Reshaping a minibinder for a bacterial RraB domain protein

The target is a gammaproteobacterial protein containing a regulator of ribonuclease activity B (RraB) domain. Its site combines a helix, carrying Glu42, Leu46, Gly49, Gln50 and Leu53, with a sheet whose edge runs from Leu59 to Pro63.

Target sequence: MNRDLALFPQDNVGDALWQMMIDGDDLNQAREIEFSVIFPNEEAALKFGQLLLENNQKLSFCPYEGNDDFPWEITAYPFVGASYENISSYQNLLISSAEPLGGQYDGFYCAAV

Starting binder, 64 residues: MLFEISKELIEELVKRARFRIFFYRDEDGDLYAEVVIEKDGVYLVVLFNLTNGEEIDKEEIERR

In silico complex, binder last:
């Protein structure tokens, strides 16, 4: 009913999580959450994938059609609870890790459980 | 390295199909690639153990 802004800040992540909670999701239950990064070339993308594997993180690789300058997509699948802290901290980790490779963070998708 | 192992496969896939490749390690540290290929409403899923070079499984699934 009342939104706790400490748990659900008024930004894109907080808004998404608040809506999931209102819809009846148990946000504490761990699930694979999808975090996407796009790259200007295949080698850069797969180097980023290698970094994820070195940290025991499942990822996927595919073409990306939404931006011609970034035709390759890496998605990371961390298995975590859907908290604001987990999502925002992982997002920031990916942004900083992708930057040296020319990668651009492209958002997250969290399926309901 | 992942690029060196994967680049010839990727070159063939981009010519023929929509695809996604999942990479992950199992609890023994073996590296796997699960290749999902979509063409004409049919999904082909092929699983490889990249640590030993072995094709483990292949499954065809019709789109709903």
């Amino acid at each position: 009913m009342n939104r706790d802004l400490a748990l659900f800040p008024q930004d894109n992540v907080g808004d998404a999580l608040w809506q999931m909670m209102i819809d009846g999701d148990d946000l504490n239950q761990a699930r694979e959450i999808e975090f996407s990064v796009i790259f200007p070339n295949e080698e850069a993308a797969l180097k980023f994938g290698q970094l994820l594997l070195e940290n025991n993180q499942k990822l996927s690789f595919c073409p990306y059609e939404g931006n011609d300058d970034f035709p390759w997509e890496i998605t990371a699948y961390p298995f975590v609870g859907a908290s604001y802290e987990n999502i925002s901290s992982y997002q920031n980790l990916l942004i900083s890790s992708a930057e040296p490779l020319g990668g651009q963070y492209d958002g997250f998708y969290c399926a309901a459980v | 390295m992942l690029f060196e192992i994967s680049k010839e496969l990727i070159e063939e896939l981009v010519k023929r199909a929509r695809f996604r490749i999942f990479f992950y390690r199992d609890e023994d540290g073996d590296l796997y690639a699960e290749v999902v290929i979509e063409k004409d409403g049919v999904y082909l899923v092929v699983l490889f153990n990249l640590t030993n070079g072995e094709e483990i499984d292949k499954e065809e699934i019709e789109r709903r």

The binder meets this site mainly through its first helix and first strand. All structures and binding outcomes here come from a predictive model, not from measurement. Each trial alters the working design, meaning the best so far. Changed residues are the binder's, and those they touch are the target's.

Trial 1. What happens with asparagine in place of Phe3 and Phe23, and phenylalanine in place of Arg20? Helix residue Phe3 touches target Leu46. On the strand, Phe23 meets Leu53 and Leu59, and Arg20 forms a salt bridge with Glu73.

Prediction: Computed binding goes down sharply, and no reliable pose emerges. Losing both nonpolar surface and a charge pair is the likely cause.

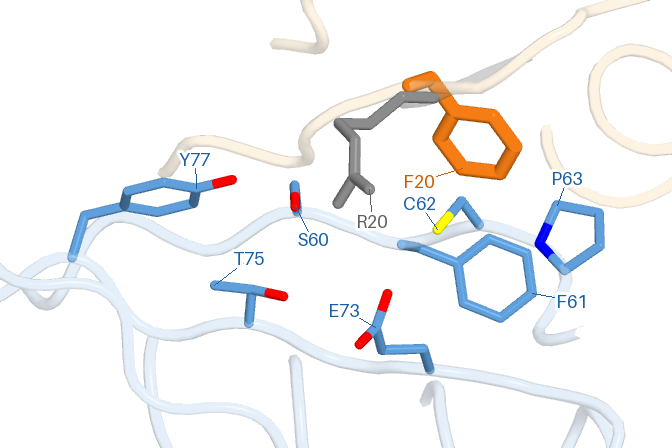
Phenylalanine (orange) in place of Arg20 (gray), overlaid on the earlier pose near target Ser60, Cys62 and Glu73 (blue). Throughout, dashed lines are the polar contacts of just the one model drawn; the description keeps to bonds found in a majority of the models.

Trial 2. What about phenylalanine in place of Leu2, alanine in place of Ser6 and tryptophan in place of Tyr24? Leu2 lies against target Leu46, Gly49, Gln50 and Leu53, Ser6 grazes Leu46, and Tyr24 meets Lys58.

Prediction: This binder is predicted to bind more tightly and becomes the working design. Phe2 and Trp24 keep the same partners, while Ala6 settles against Leu46. A flat ring may suit the space over Gly49, which has no side chain.

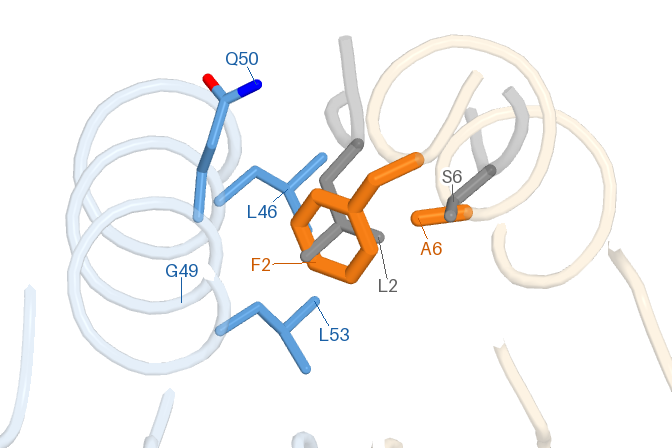
Phenylalanine in place of Leu2 and alanine in place of Ser6, beside target Leu46, Gly49, Gln50 and Leu53.

Trial 3. How does the binder fare with proline in place of Phe3 and tyrosine in place of Phe22 and Phe23? Phe3 touches target Leu46 and Lys47, Phe22 meets Ser60 and Tyr77, and Phe23 covers Leu53 and Leu59.

Prediction: Predicted affinity falls. Pro3 touches Gln50 instead, and both tyrosines keep the old contacts. A hydroxyl among leucines may be costly.

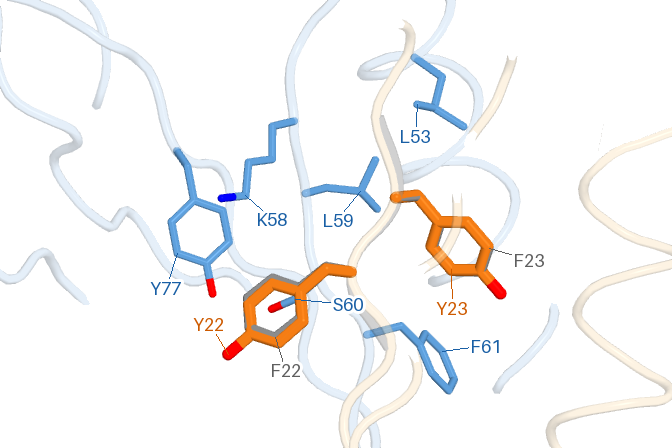
Tyrosine in place of Phe22 and Phe23, near target Leu53, Leu59 and Tyr77.

Trial 4. What follows from tyrosine in place of Lys7, methionine in place of Val14 and valine in place of Arg25? The originals only brush the target: Lys7 at Glu42 and Leu46, Val14 at Trp72, and Arg25 at Leu53.

Prediction: The variant comes out behind in the prediction. All three make fuller contact, but binder Phe2 loses Gly49 and Ile10 loses Trp72, suggesting that new packing displaces old.

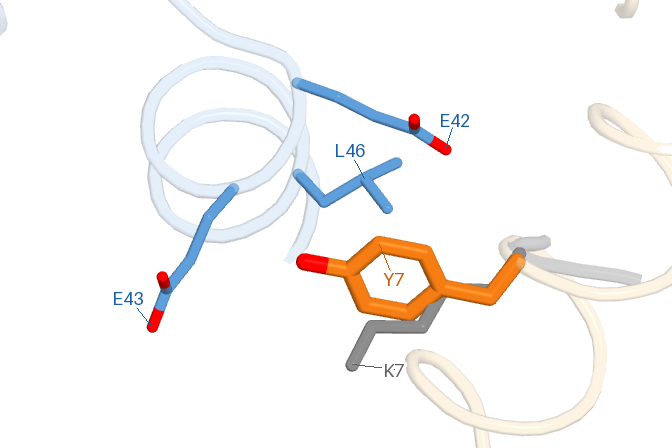
Tyrosine in place of Lys7, near target Glu42, Glu43 and Leu46.

Trial 5. What of valine in place of Phe2, glutamine in place of Phe22 and phenylalanine in place of Leu31? Phe2 covers the target helix, Phe22 meets Ser60 and Tyr77, and Leu31 reaches Leu53 from the second strand.

Prediction: Computed binding goes down. Phe31 keeps Leu53, but Gln22 trades Tyr77 for Lys58, and Val2, probably too short, makes no lasting contact.

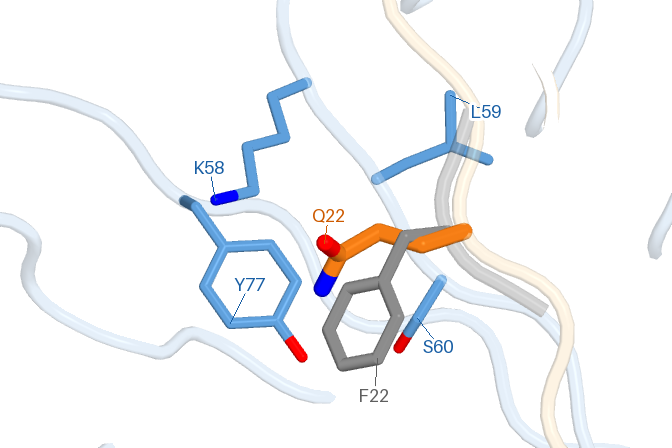
Glutamine in place of Phe22, near target Lys58, Ser60 and Tyr77.

Trial 6. How about valine in place of Phe3, serine in place of Lys7 and tyrosine in place of Val42? Phe3 touches target Leu46 and Lys47, Lys7 grazes Glu42, and binder Val42, on the third strand, has no steady partner.

Prediction: Predicted affinity rises, and all three changes are kept. Val3 rests on Leu46 and Gln50, Ser7 hydrogen-bonds to Glu42, and binder Tyr42 stays unengaged. Smaller side chains may let the helices fit together better.

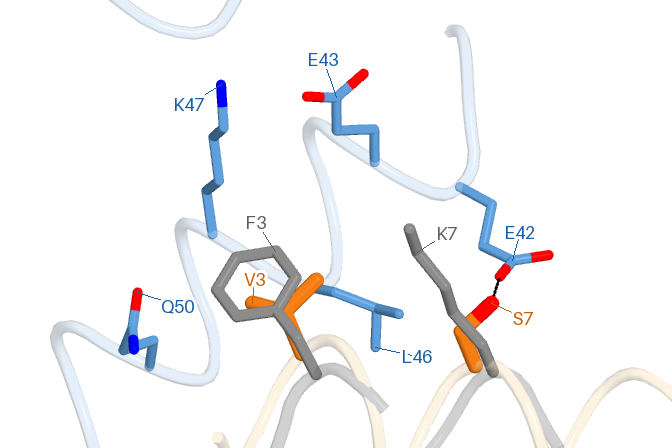
Valine in place of Phe3 and serine in place of Lys7, near target Glu42, Leu46 and Gln50.

Trial 7. What happens with asparagine in place of Phe22, histidine in place of Phe23 and isoleucine in place of Leu31? Phe22 touches target Ser60 and Tyr77, while the other two share Leu53.

Prediction: The set is predicted to be very harmful, leaving no dependable pose. Polar side chains probably cover this largely nonpolar surface poorly.

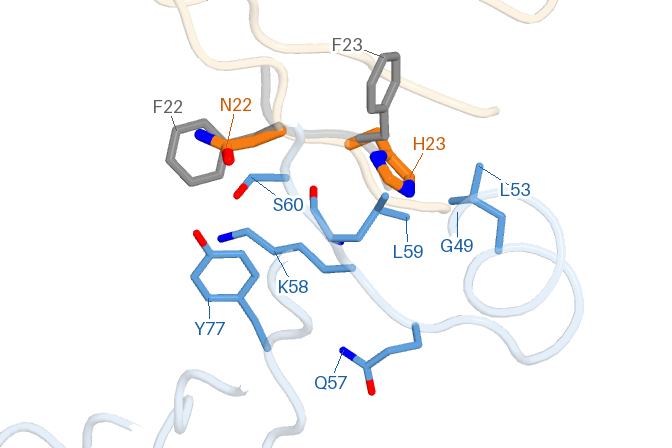
Asparagine in place of Phe22 and histidine in place of Phe23, overlaid on the earlier pose near target Leu53, Leu59 and Tyr77.

Trial 8. What about leucine in place of Phe2, serine in place of Ala6 and lysine in place of Ser7? Phe2 spans the target helix, Ala6 touches Leu46, and Ser7 bonds to Glu42.

Prediction: With these starting residues back, computed binding goes down. Leu2 keeps the contacts and adds a backbone hydrogen bond to Gln50, but Ser6 only skims Leu46 and Lys7 lets go of Glu42, losses that may outweigh the gain.

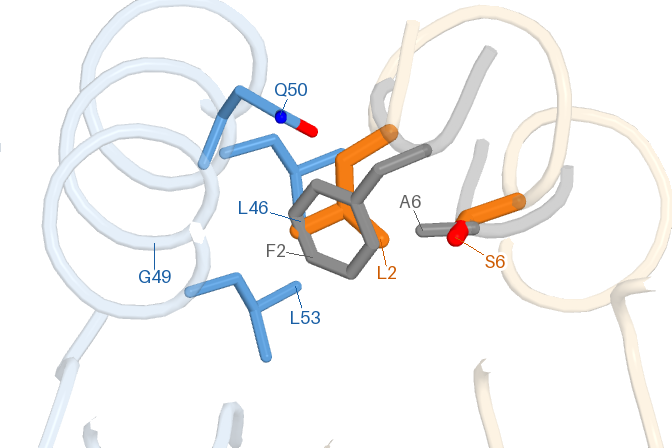
Leucine in place of Phe2 and serine in place of Ala6, near target Leu46 and Gln50.

Trial 9. What comes of isoleucine in place of Phe2, lysine in place of Arg20 and methionine in place of Phe23? Both rings touch target Leu53, while Arg20 hydrogen-bonds to Ser60 and pairs with Glu73.

Prediction: The variant is predicted to bind more weakly. Met23 preserves the contacts, but Ile2 merely brushes Gln50 and Lys20 loses both polar links. Arginine's forked tip may offer something that charge alone cannot.

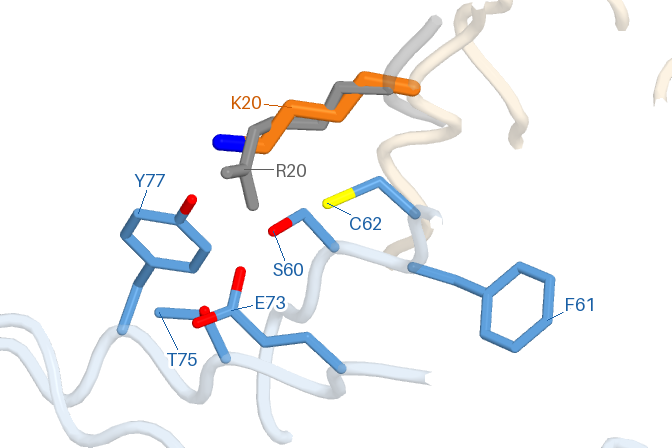
Lysine in place of Arg20, near target Ser60, Cys62 and Glu73.

Trial 10. How about isoleucine in place of Phe2, phenylalanine in place of Val3 and tyrosine in place of Trp24? The first two share target Leu46 and Gln50, and Trp24 lies against Lys58.

Prediction: Predicted affinity falls. Tyr24 keeps Lys58, and Phe3 takes over Gly49 and Leu53 as Ile2 withdraws. Binder Ala6 loses Leu46, so moving the ring may shift the helix.

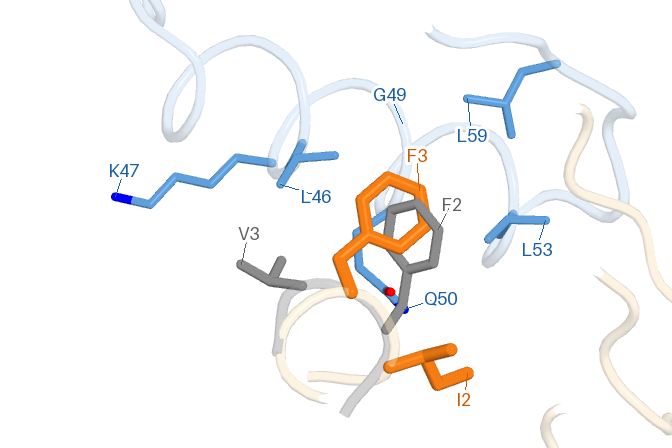
Isoleucine in place of Phe2 and phenylalanine in place of Val3, near target Leu46, Gly49 and Leu53.

Trial 11. What of tryptophan in place of Phe2 and tyrosine in place of Ile10 and Phe22? Phe2 covers the target helix, Ile10 touches Glu42, Leu46 and Phe61, and Phe22 meets Ser60 and Tyr77.

Prediction: This design comes out far behind in the prediction. Tyr22 holds its partners, but Trp2 retains only Leu46, Tyr10 disengages, and binder Ser7 loses its hydrogen bond. The bulkier rings may pry the helices apart.

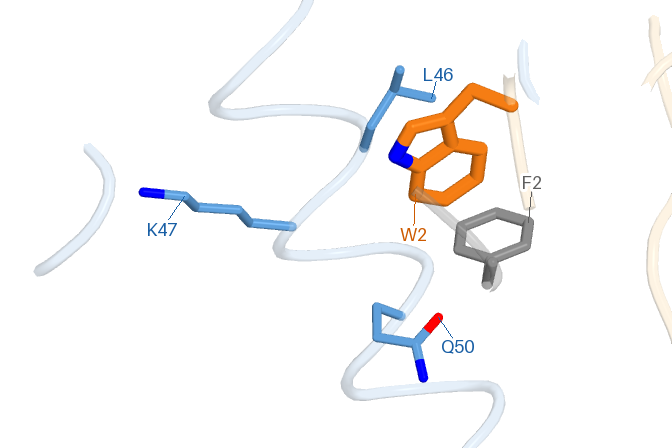
Tryptophan in place of Phe2, with the old binder overlaid on the new pose, near target Leu46, Lys47 and Gln50.

Trial 12. What follows from leucine in place of Ala6, tyrosine in place of Phe19 and valine in place of Leu31? Ala6 touches target Leu46, strand residue Phe19 sits on Phe61 and Pro63, and Leu31 meets Leu53.

Prediction: Computed binding goes down. Those contacts survive, but binder Phe2, Val3 and Ile10 each lose a partner, perhaps because Leu6 acts as a wedge.

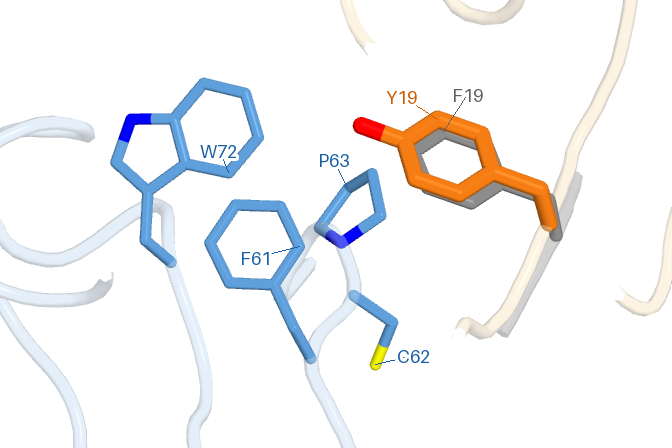
Tyrosine in place of Phe19, near target Phe61, Pro63 and Trp72.

Trial 13. What happens with leucine in place of Phe2 and lysine in place of Val3 and Ser7? Phe2 and Val3 both touch target Leu46 and Gln50, and Ser7 bonds to Glu42.

Prediction: The combination is predicted to be harmful. Leu2 gains a backbone bond to Gln50 but loses Leu46, Lys3 keeps only Leu46, and Lys7 finds no stable partner. Long, flexible lysines may fit poorly here.

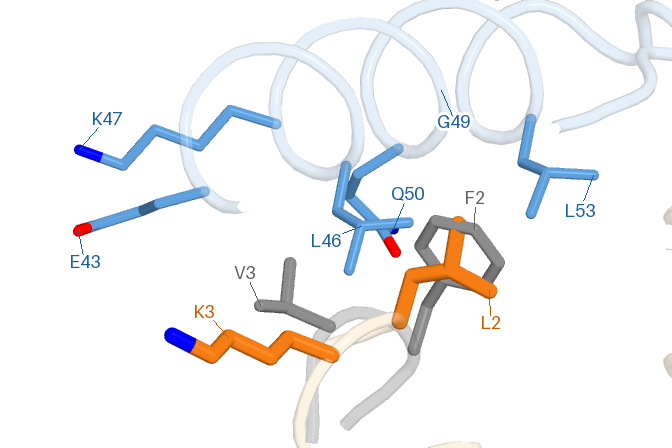
Leucine in place of Phe2 and lysine in place of Val3, near target Leu46, Lys47 and Gln50.

Trial 14. What about tyrosine in place of Arg18 and aspartate in place of Phe19 and Phe23? Loop residue Arg18 grazes target Glu65, Phe19 covers Phe61 and Pro63, and Phe23 covers Leu53 and Leu59.

Prediction: Predicted affinity falls steeply, and the binder cannot be placed with confidence. Burying negative charges against nonpolar patches is probably too costly.

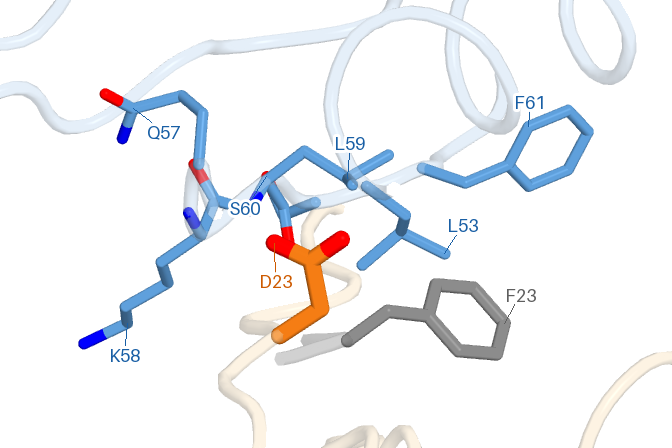
Aspartate in place of Phe23, overlaid on the earlier pose near target Leu53 and Leu59.

Trial 15. What comes of valine in place of Ile10, glycine in place of Ala17 and proline in place of Glu62? Ile10 touches target Glu42, Leu46 and Phe61. Ala17, in a loop, and Glu62, on the fourth strand, lack steady contacts.

Prediction: Computed binding goes up, making this the working design. Val10 exchanges Leu46 for Trp72, and binder Val3 gains Lys47. The smaller valine may seat the helix better, though Gly17 and Pro62, still without partners, could act indirectly.

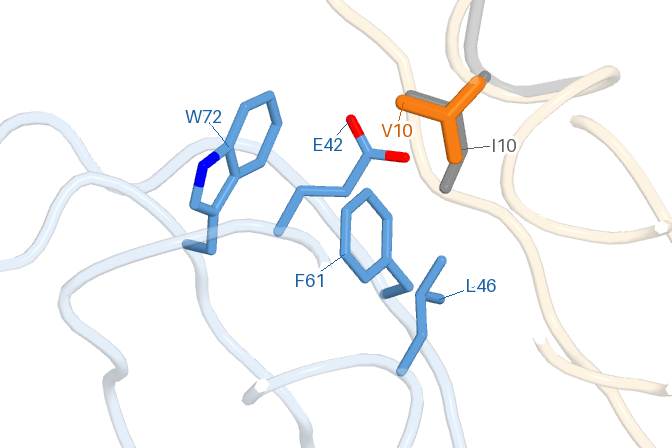
Valine in place of Ile10, near target Glu42, Leu46, Phe61 and Trp72.

Trial 16. How about leucine in place of Val3, isoleucine in place of Phe19 and methionine in place of Trp24? Val3 touches target Leu46, Lys47 and Gln50, Phe19 meets Phe61 and Pro63, and Trp24 meets Lys58.

Prediction: The variant is predicted to bind much more weakly. Leu3 and Met24 keep their partners, but Ile19 hardly reaches the target, and binder Phe2 loses Leu46 and Gly49. Shape seems to matter beyond being nonpolar.

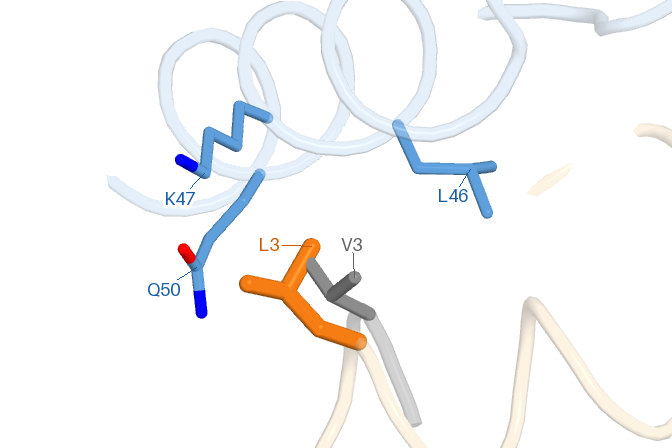
Leucine in place of Val3, near target Leu46, Lys47 and Gln50.

Trial 17. What of isoleucine in place of Phe2, lysine in place of Val10 and methionine in place of Phe19? Phe2 spans the target helix, while Val10 and Phe19 share Phe61.

Prediction: Computed binding goes down markedly. Lys10 forms a salt bridge with Glu42 but leaves Phe61 and Trp72, Ile2 loses Leu46, and Met19 makes only glancing contact. The charge pair apparently cannot repay the lost packing.

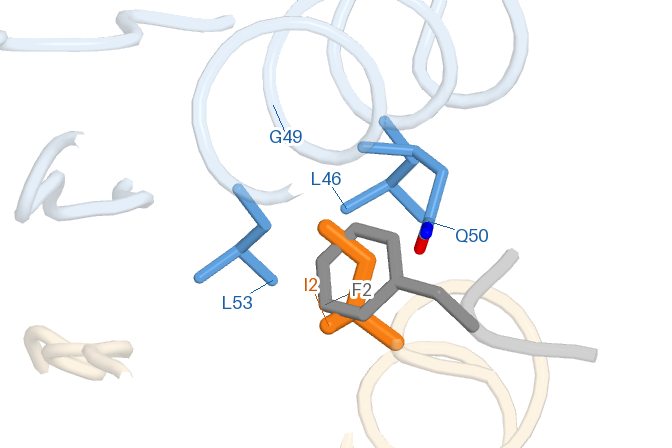
Isoleucine in place of Phe2, near target Leu46, Gly49, Gln50 and Leu53.

Trial 18. What happens with asparagine in place of Phe19, valine in place of Arg20 and tyrosine in place of Phe22? Phe19 rests on target Phe61 and Pro63, Arg20 links to Ser60 and Glu73, and Phe22 meets Ser60 and Tyr77.

Prediction: Predicted affinity falls a long way. Tyr22 keeps its contacts, but Asn19 only skims the target and Val20 retains just Cys62. Losing the ring and polar links together probably loosens the strand.

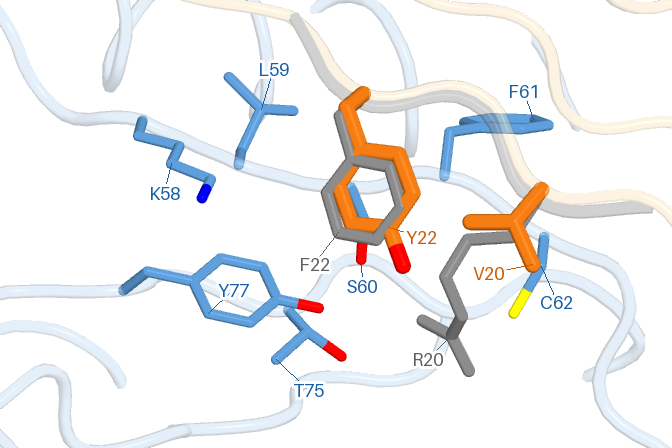
Valine in place of Arg20 and tyrosine in place of Phe22, near target Ser60, Cys62 and Tyr77.

The best design carries the changes from trials 2, 6 and 15, and is predicted to bind far more tightly than the start.

Final sequence: MFVEIASELVEELVKRGRFRIFFWRDEDGDLYAEVVIEKDGYYLVVLFNLTNGEEIDKEEIPRR

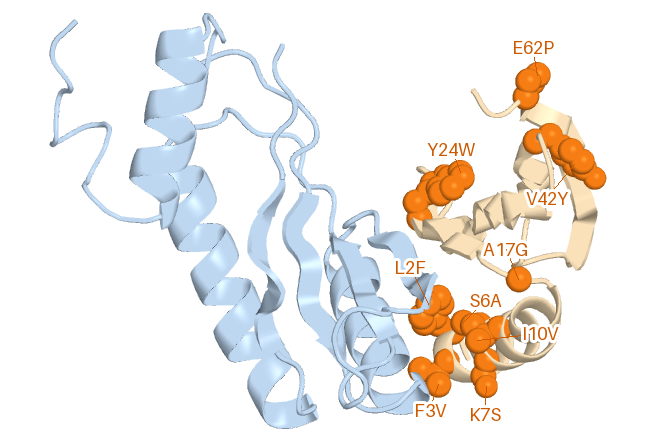
The final complex, with the target pale blue, the binder pale orange and side chains that differ from the start as orange spheres.

Since the changes come in groups, preferences at single positions are inferences. On the binder's helix, the predictions favor Phe2 over target Gly49 and its neighbors, followed by compact residues: Val3 and Ala6 against Leu46, Ser7 hydrogen-bonded to Glu42, and Val10 against Phe61 and Trp72.

They also favor a strand whose backbone pairs with target Phe61 and Leu59 through binder Ile21 and Phe23. Its aromatic side chains cover the target: Phe19 on Phe61 and Pro63, Phe22 on Ser60 and Tyr77, Phe23 on Leu53 and Leu59, and Trp24 on Lys58. Binder Arg20 supplies polar links to Ser60 and Glu73, and Leu31 adds packing on Leu53. The predictions argue against bulky residues or lysine at the compact helix positions, against replacing Phe2 or Arg20, and especially against small polar or charged residues at binder positions 19 and 23.